The binder covers two strand edges, and the side chains beside them, on a bifunctional nuclease family protein from a Bacteroidales bacterium. All structures and effects on binding described here come from computational prediction, not from measurement.

Target sequence: MDKEVEIVVQQIADSQIEIGAYALILKERKGDRNLVIIIGTPEAQSITLKIAGIQSQRPLTHDLLKAVIDYLNATVQKVLIYKSEKGIYHSYIFLEKENKETIQIDSRTSDAIALALRCNVPIYIYESILEREKIQITKETKPQSTIKEQTSLESLEEALNKAVEEENYELASVLRDKIERIKSQQ

Starting binder: QDIIIDGLRIALFKNLLEDEYPYHVVIRDEDGNAFLIMIPADDDTPLEELIEVGIEAYRRAHAELYGQ

Here is the predicted structure of the unmutated complex.
């Protein structure tokens, strides 16, 4: 039998390389293992607002979902991450209906987590998945820095030139795409 | 989408909420090891410097893992 391990949301971070990708960082509640799940912009916004304690003026999608569940007199019990394949995580949302029947609803893990946070219910993952997908966290000392008065765009263009000079064309491509995005926003 | 340097799959993230470690470098190697390197850097730190810090941290952790 695969054991259920409780995990908690720790942080959410914006990709500096891929537009619209966010890292959701989770930690084992009574242990030292960590998990990183890649999620999209709408789910990241939803989770970030809840973590930050920011009340939106209008209910967002996950607020509406909770409201529907509440109006039907059902109760969210827990969320379980039950499967992972090539970075794609699958979850069940466990509901207790008014008649006390328990149902499980298949969900994207990002949506299940956004709902769990709003309902203040635990998030679980199978032991085998956590052990397989765990990531080791290392904290570094602050890099020695020379203060540069260059703009963000100017700094990126210099990094691009250096990457090309060093024949790091994969990095150069990433930097070129980021520079173009910034210029298109001006 | 990750970048590839010397067989390492590398992603770079910046925390959306305030943190002592605003930057995270995620590195996955060909042996299936995965590392998240938390970096306490200023907002104007060049991305290539952050990636270099991450790769060096990976190399130290990898050496400790395999006794090298």

Binder strand 2 and the loop after it pair with target residues I12 to Q16, while strand 4 pairs with target Q136 to E140. The binder's helix lies against target E140. Each mutant is made from, and compared with, the best design so far, called the baseline.

## Mutant 1: Q1E and A57L

Q1E with A57L is predicted to be harmful. The N-terminal residue keeps its backbone hydrogen bond to target E18, and L57 in the helix rests on target E140 as alanine did. Binder L65 gains contact with target Q136, but residues 39 to 41 lose packing on target T141 and P143. The larger leucine may shift that end of the interface, although neither substitution is tested alone.

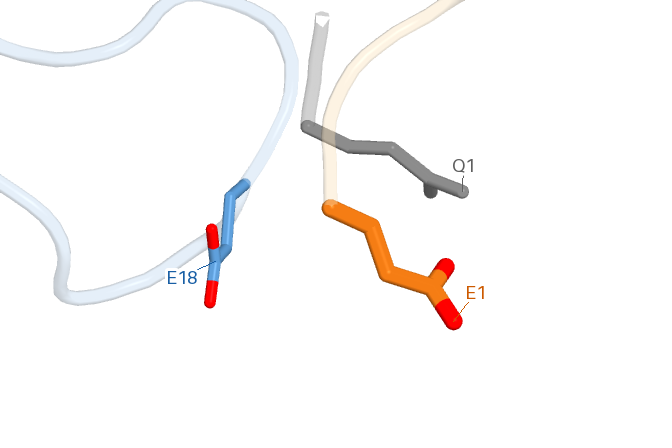
Q1E near target E18, with the old side chain in gray, the new one in orange and target residues in blue. Throughout, dashed lines are the polar contacts of just the one model drawn; a bond that most other predictions lack is treated as absent in the text.

## Mutant 2: F13A and V53I

F13A and V53I together come out far behind in the prediction, and no reliable complex is obtained. In the baseline, F13 on strand 2 nestles among target A13, D14, S15, Y22, A23 and I38, while V53 in the helix touches target E140. Removing so well surrounded a ring is the likelier cause, but V53I may contribute.

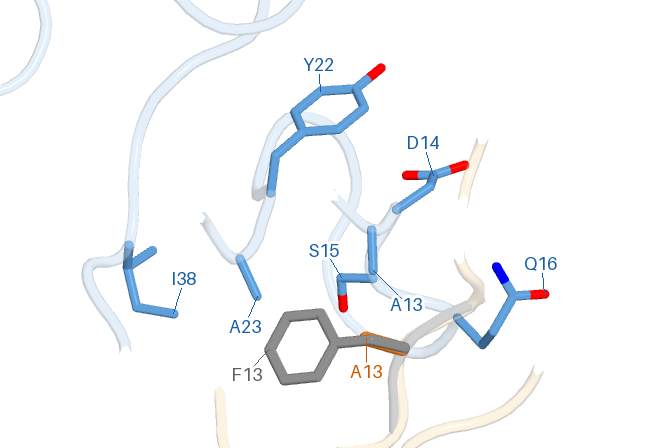
F13A laid onto the baseline pose, among target A13, D14, S15, Y22, A23 and I38.

## Mutant 3: F13H and F35A

The mutant carrying F13H and F35A is far inferior by the score. Histidine occupies the same site but no longer reaches target Y22 or I38. On strand 4, A35 only grazes target I135 and Q136, whereas phenylalanine lay against Q136. Both substitutions remove nonpolar surface, which plausibly accounts for the loss.

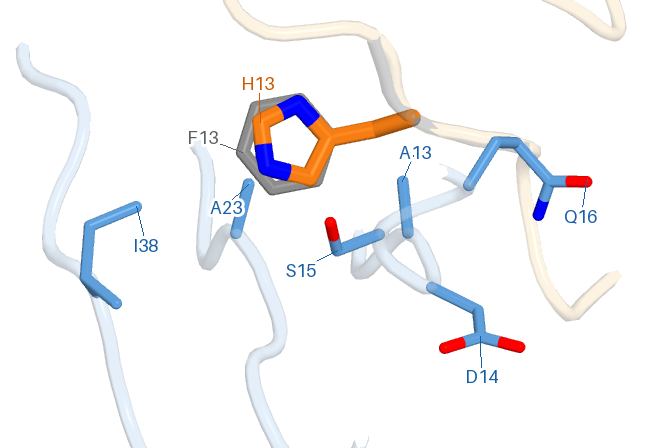
F13H near target A13, D14, S15, A23 and I38, with the old binder laid onto the new pose.

## Mutant 4: L12M and N15Q

L12M with N15Q is predicted to be very harmful, leaving the binder's placement uncertain. In the baseline, L12 pairs its backbone with target Q16 and leans on target Q16 and I17, and N15 hydrogen-bonds to target Q11. Longer, more flexible side chains may unsettle strand 2, but no dependable structure is available to check this.

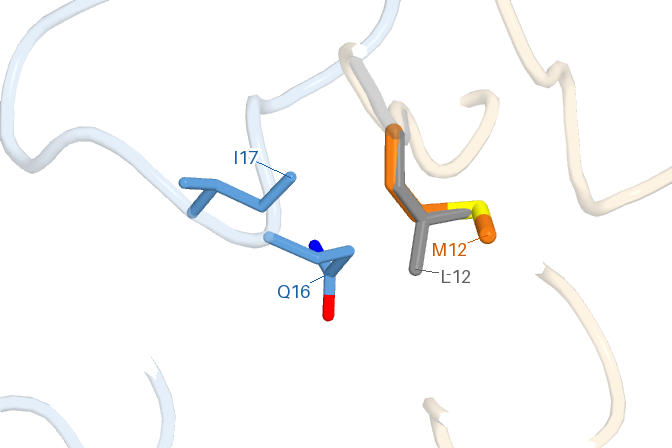
L12M laid onto the baseline pose, beside target Q16 and I17.

## Mutant 5: D2G and D19S

D2G and D19S come out ahead in the prediction, and this mutant becomes the baseline. Both lie in loops: G2 now brushes target E18, and S19 gives up the aspartate's hydrogen bond to target Q11. Binder N15 and H24 also lose their bonds to Q11, which instead packs against binder N15 and L17 and bonds to the L17 backbone. This rearrangement may explain the gain, as may the removal of two negative charges from a binder facing acidic residues.

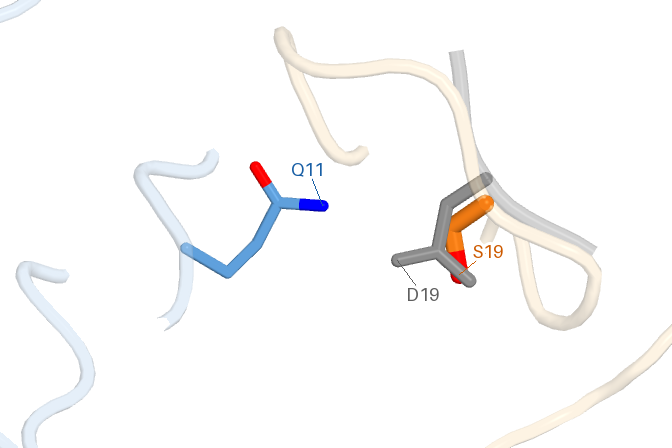
D19S beside target Q11.

## Mutant 6: L16F and R60Q

By the score, L16F with R60Q is far inferior, and the prediction settles on no trustworthy pose. In the baseline, loop residue L16 pairs its backbone with target I12 and fits against target I12, D14 and Y22. R60 in the helix forms a salt bridge with target E140. Crowding by the ring, loss of the charge pair, or both could be responsible.

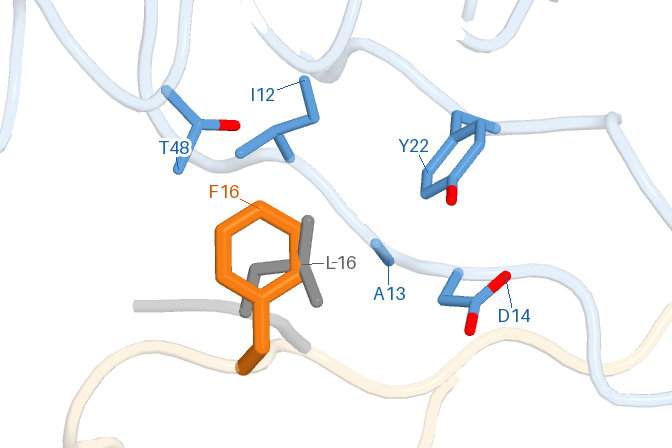
L16F laid onto the baseline pose, near target I12, A13, D14, Y22 and T48.

## Mutant 7: P40D and A61K

The pair P40D and A61K is predicted to be helpful and is carried forward. At the end of strand 4, P40 only packed against target E140 to K142, whereas D40 forms backbone hydrogen bonds with E140 and K142. Proline lacks an amide hydrogen, so replacing it probably lets the strand pairing extend. K61 in the helix makes only glancing contact with target Q136 and T138. Binder I3 and I4 also gain contact with target E170, so the benefit may have several sources.

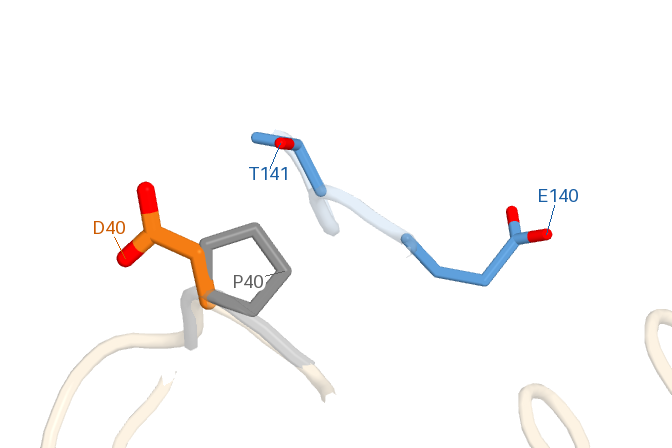
P40D beside target E140 and T141, with the old binder laid onto the new pose.

## Mutant 8: E18P and E48D

E18P and E48D are predicted to be harmless but bring no gain, so the baseline stands. Loop position 18 only skims target Q11 with either side chain. In the helix, D48 keeps the glutamate's contact with target A159 and its salt bridge with target K162, so the shorter acid appears sufficient.

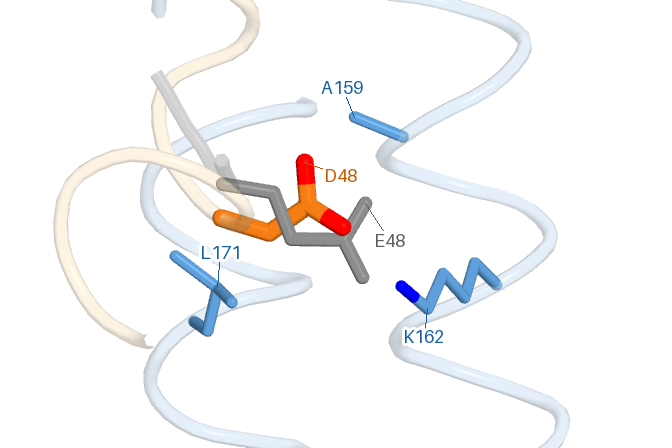
E48D near target A159, K162 and L171.

## Mutant 9: I37F and D42P

The I37F and D42P mutant comes out behind in the prediction. F37 on strand 4 adds target T138 to the existing contact with target E140, while P42 loses a faint loop contact with target Q144. Elsewhere, binder I4 separates from target E170 and binder D40 from the side of target T141. The bulkier ring or the stiffer loop may disturb the fit.

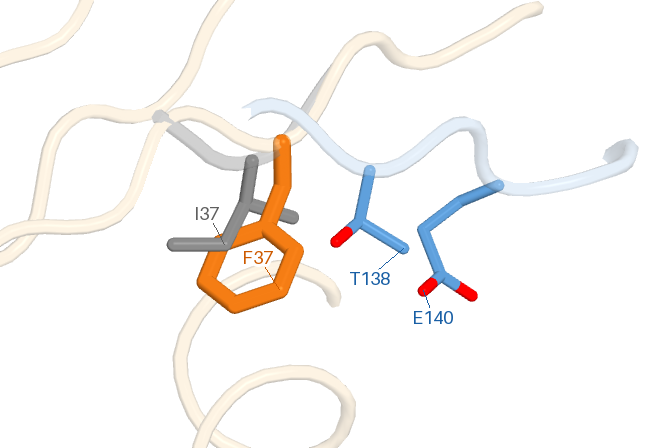
I37F against target T138 and E140.

## Mutant 10: N15P and H24Y

N15P with H24Y is superior by the score and becomes the baseline. P15 lies against target Q11 as asparagine did. On strand 3, Y24 keeps the histidine's contact with target I25 and also reaches Q11. The larger ring may fill this space better, and proline may hold the end of strand 2 in a suitable shape, but their contributions cannot be separated.

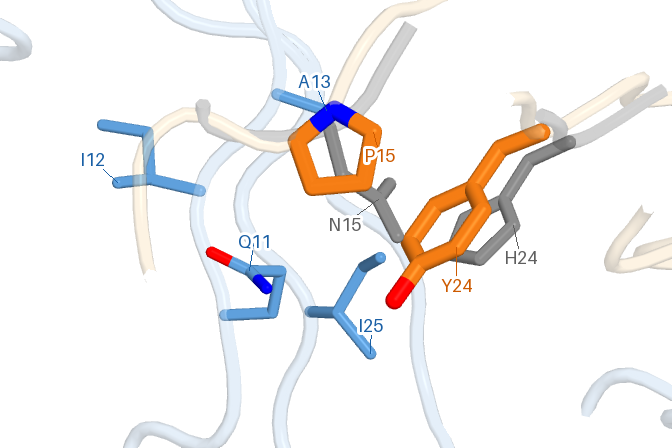
N15P and H24Y near target Q11, I12, A13 and I25.

## Mutant 11: I3Y and Y24L

Combining I3Y with Y24L is predicted to be harmful. On strand 1, Y3 touches target I17 instead of target E170. L24 loses contact with target Q11 and only brushes target A13 and I25. This fits a benefit from tyrosine's reach at position 24, although the change at position 3 may also matter.

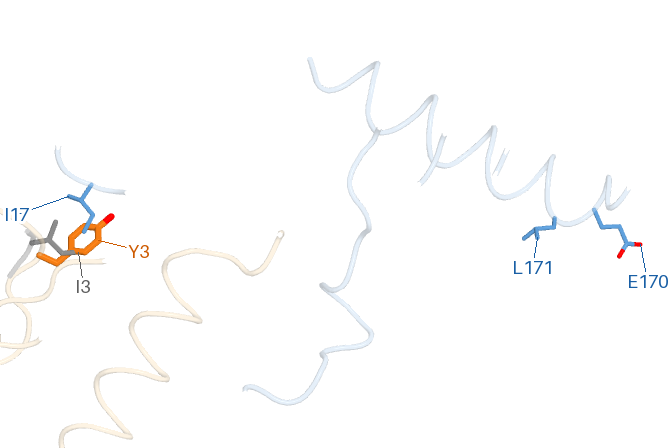
I3Y near target I17, E170 and L171.

## Mutant 12: Q1G and L12I

Q1G and L12I come out level with the baseline in the prediction and are not kept. The N-terminal residue makes only marginal contact either way. I12 loses the leucine's contact with target I17 but keeps its packing and backbone bond with target Q16, suggesting that the I17 contact is dispensable.

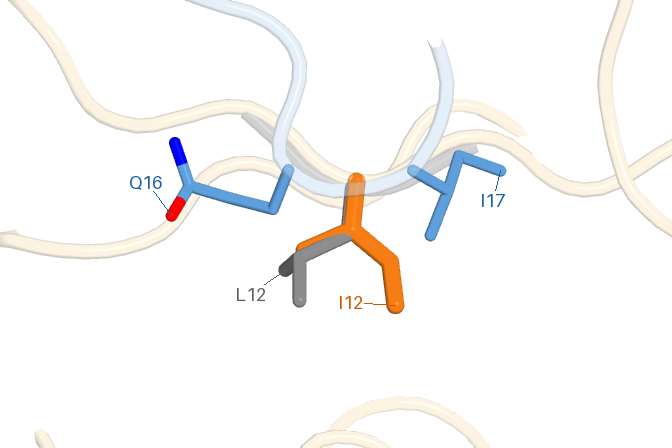
L12I beside target Q16 and I17.

## Mutant 13: F13Y and E48Q

By the score, F13Y with E48Q is equivalent to the baseline, which is retained. Tyrosine keeps the phenylalanine's contacts except that with target I38. In this baseline, E48 only grazes target L156, and Q48 is similarly peripheral near target A159 and L175, so its charge seems to matter little.

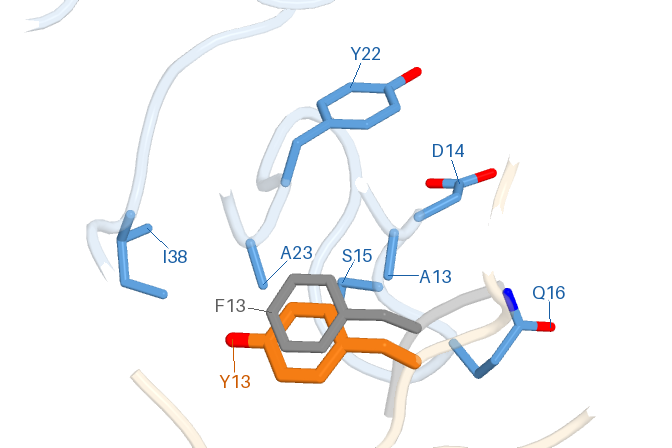
F13Y among target A13, D14, S15, Y22, A23 and I38.

## Mutant 14: D44E and L47M

D44E and L47M are predicted to be neutral and are not adopted. Loop position 44 has no persistent target contact with either acid. In the helix, L47 lightly touches target Q16 and V174, and M47 lightly touches target Q16 and I17. Both positions appear to be on the margin of the interface.

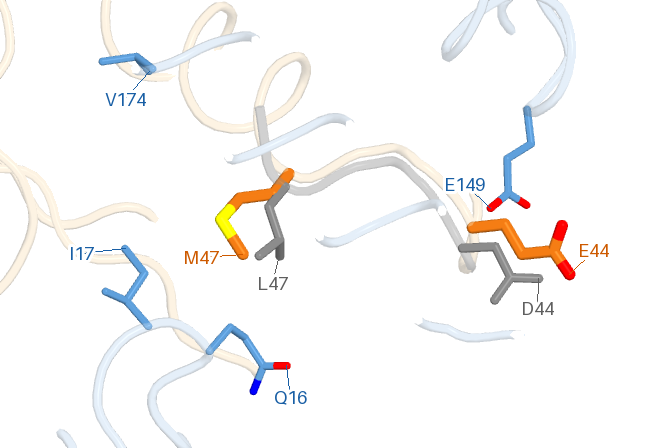
L47M and D44E, shown with target Q16, I17, E149 and V174.

## Mutant 15: K14M and L36M

The prediction places K14M with L36M about even with the baseline, which stays. M14 on strand 2 keeps the backbone bond with target D14 and the packing on target Q16. M36 on strand 4 remains paired with target Q136 and T138 and stays against target I135, while exchanging target I137 for I25. Preserved strand pairing probably explains the tolerance.

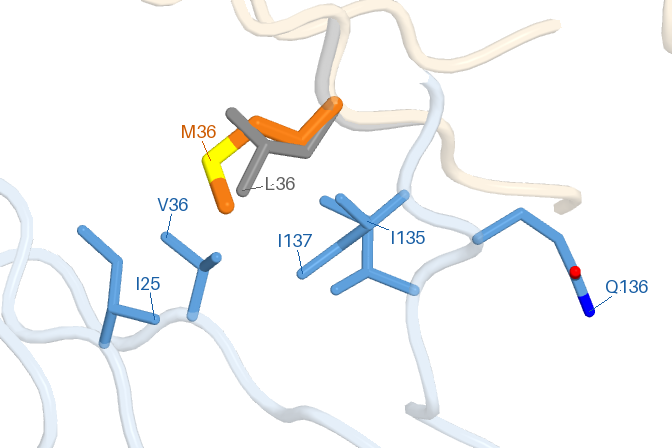
L36M among target I25, V36, I135, Q136 and I137.

## Mutant 16: F13Y and D40S

F13Y with D40S is predicted to be harmless, without displacing the baseline. Y13 again keeps every contact but target I38. S40 retains the backbone bonds with target E140 and K142 and touches target T141. This supports the view that position 40 contributes through its backbone rather than its charge.

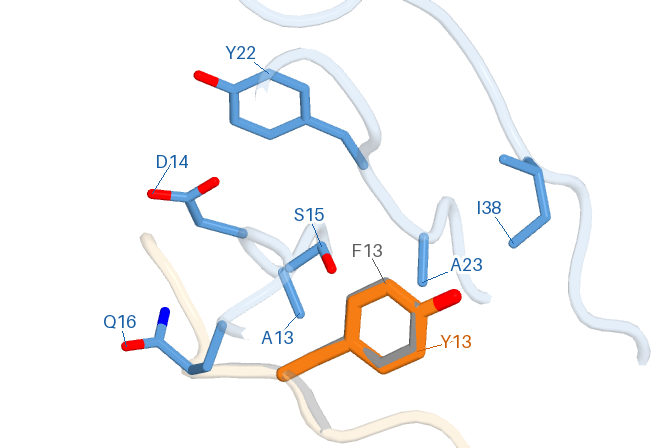
F13Y in its site beside target A13, D14, S15, Y22, A23 and I38.

## Mutant 17: F13Y and P46D

F13Y and P46D are neither superior nor inferior by the score, and the baseline is unchanged. Tyrosine sits as before, and loop position 46 makes no lasting contact as proline or aspartate. The repeated result suggests that the site around binder residue 13 accepts a hydroxyl group without benefiting from it.

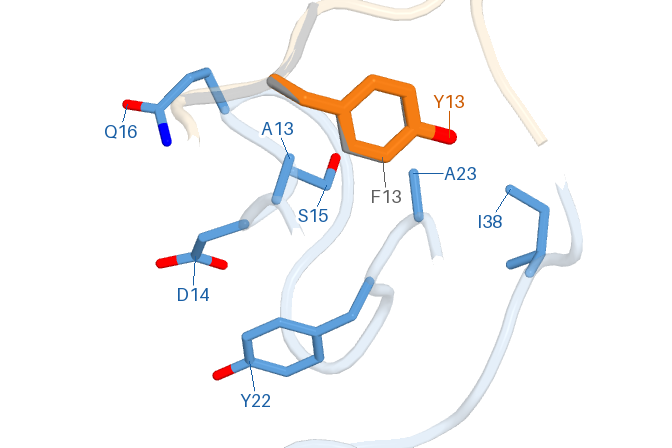
F13Y with the surrounding target residues A13, D14, S15, Y22, A23 and I38.

## Mutant 18: F13W and P46R

F13W with P46R comes out behind in the prediction. Tryptophan keeps all the phenylalanine's contacts and adds target A21, while R46 stays clear of the target. The contacts do not explain the decline. The larger ring may fit with strain, though an effect of the arginine cannot be excluded.

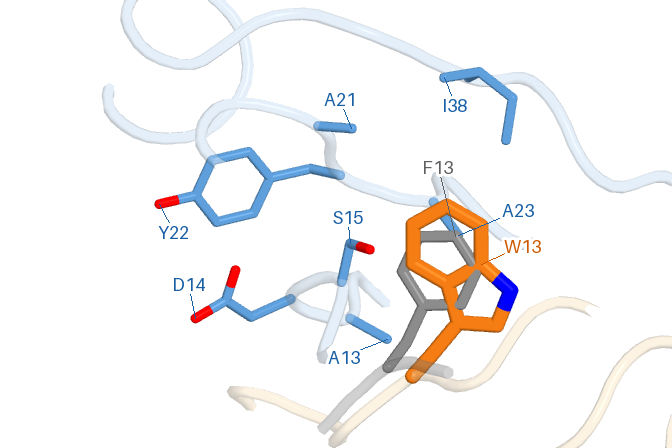
F13W among target A13, D14, S15, A21, Y22, A23 and I38.

## Final design and target preferences

The best design is mutant 10, which carries D2G, N15P, D19S, H24Y, P40D and A61K. It is far superior to the starting binder by the score, and its interface is predicted with confidence.

Final binder: QGIIIDGLRIALFKPLLESEYPYYVVIRDEDGNAFLIMIDADDDTPLEELIEVGIEAYRRKHAELYGQ

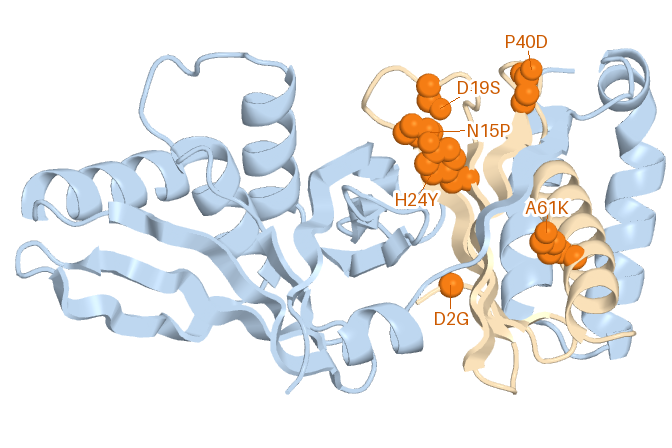
The final complex, with the target in pale blue, the binder in pale orange and side chains that differ from the start as orange spheres.

The predictions favor a binder that pairs with both strand edges. Binder positions 12, 14 and 16 bond to the backbone of target Q16, D14 and I12, and positions 34, 36, 38 and 40 bond to that of target Q136 to K142. Position 40 is best given a free backbone amide, with aspartate or serine serving about equally.

Among binder side chains, the favored pattern is phenylalanine or tyrosine at 13, leucine or isoleucine at 12, leucine or methionine at 36, and proline at 15 together with tyrosine at 24 near target Q11. Glycine at 2 with serine at 19 is preferred to aspartates. L16, F35 and the R60 salt bridge to target E140 are worth keeping, since mutants that replace them fall far behind. Positions 18, 44, 47 and 48 appear tolerant.

The predictions argue against alanine, histidine or tryptophan at 13, the L12M and N15Q pair, leucine at 24, and added bulk at 3, 16, 37 or 57. Each of these warnings comes from paired substitutions, so the blame placed on any single residue is an inference.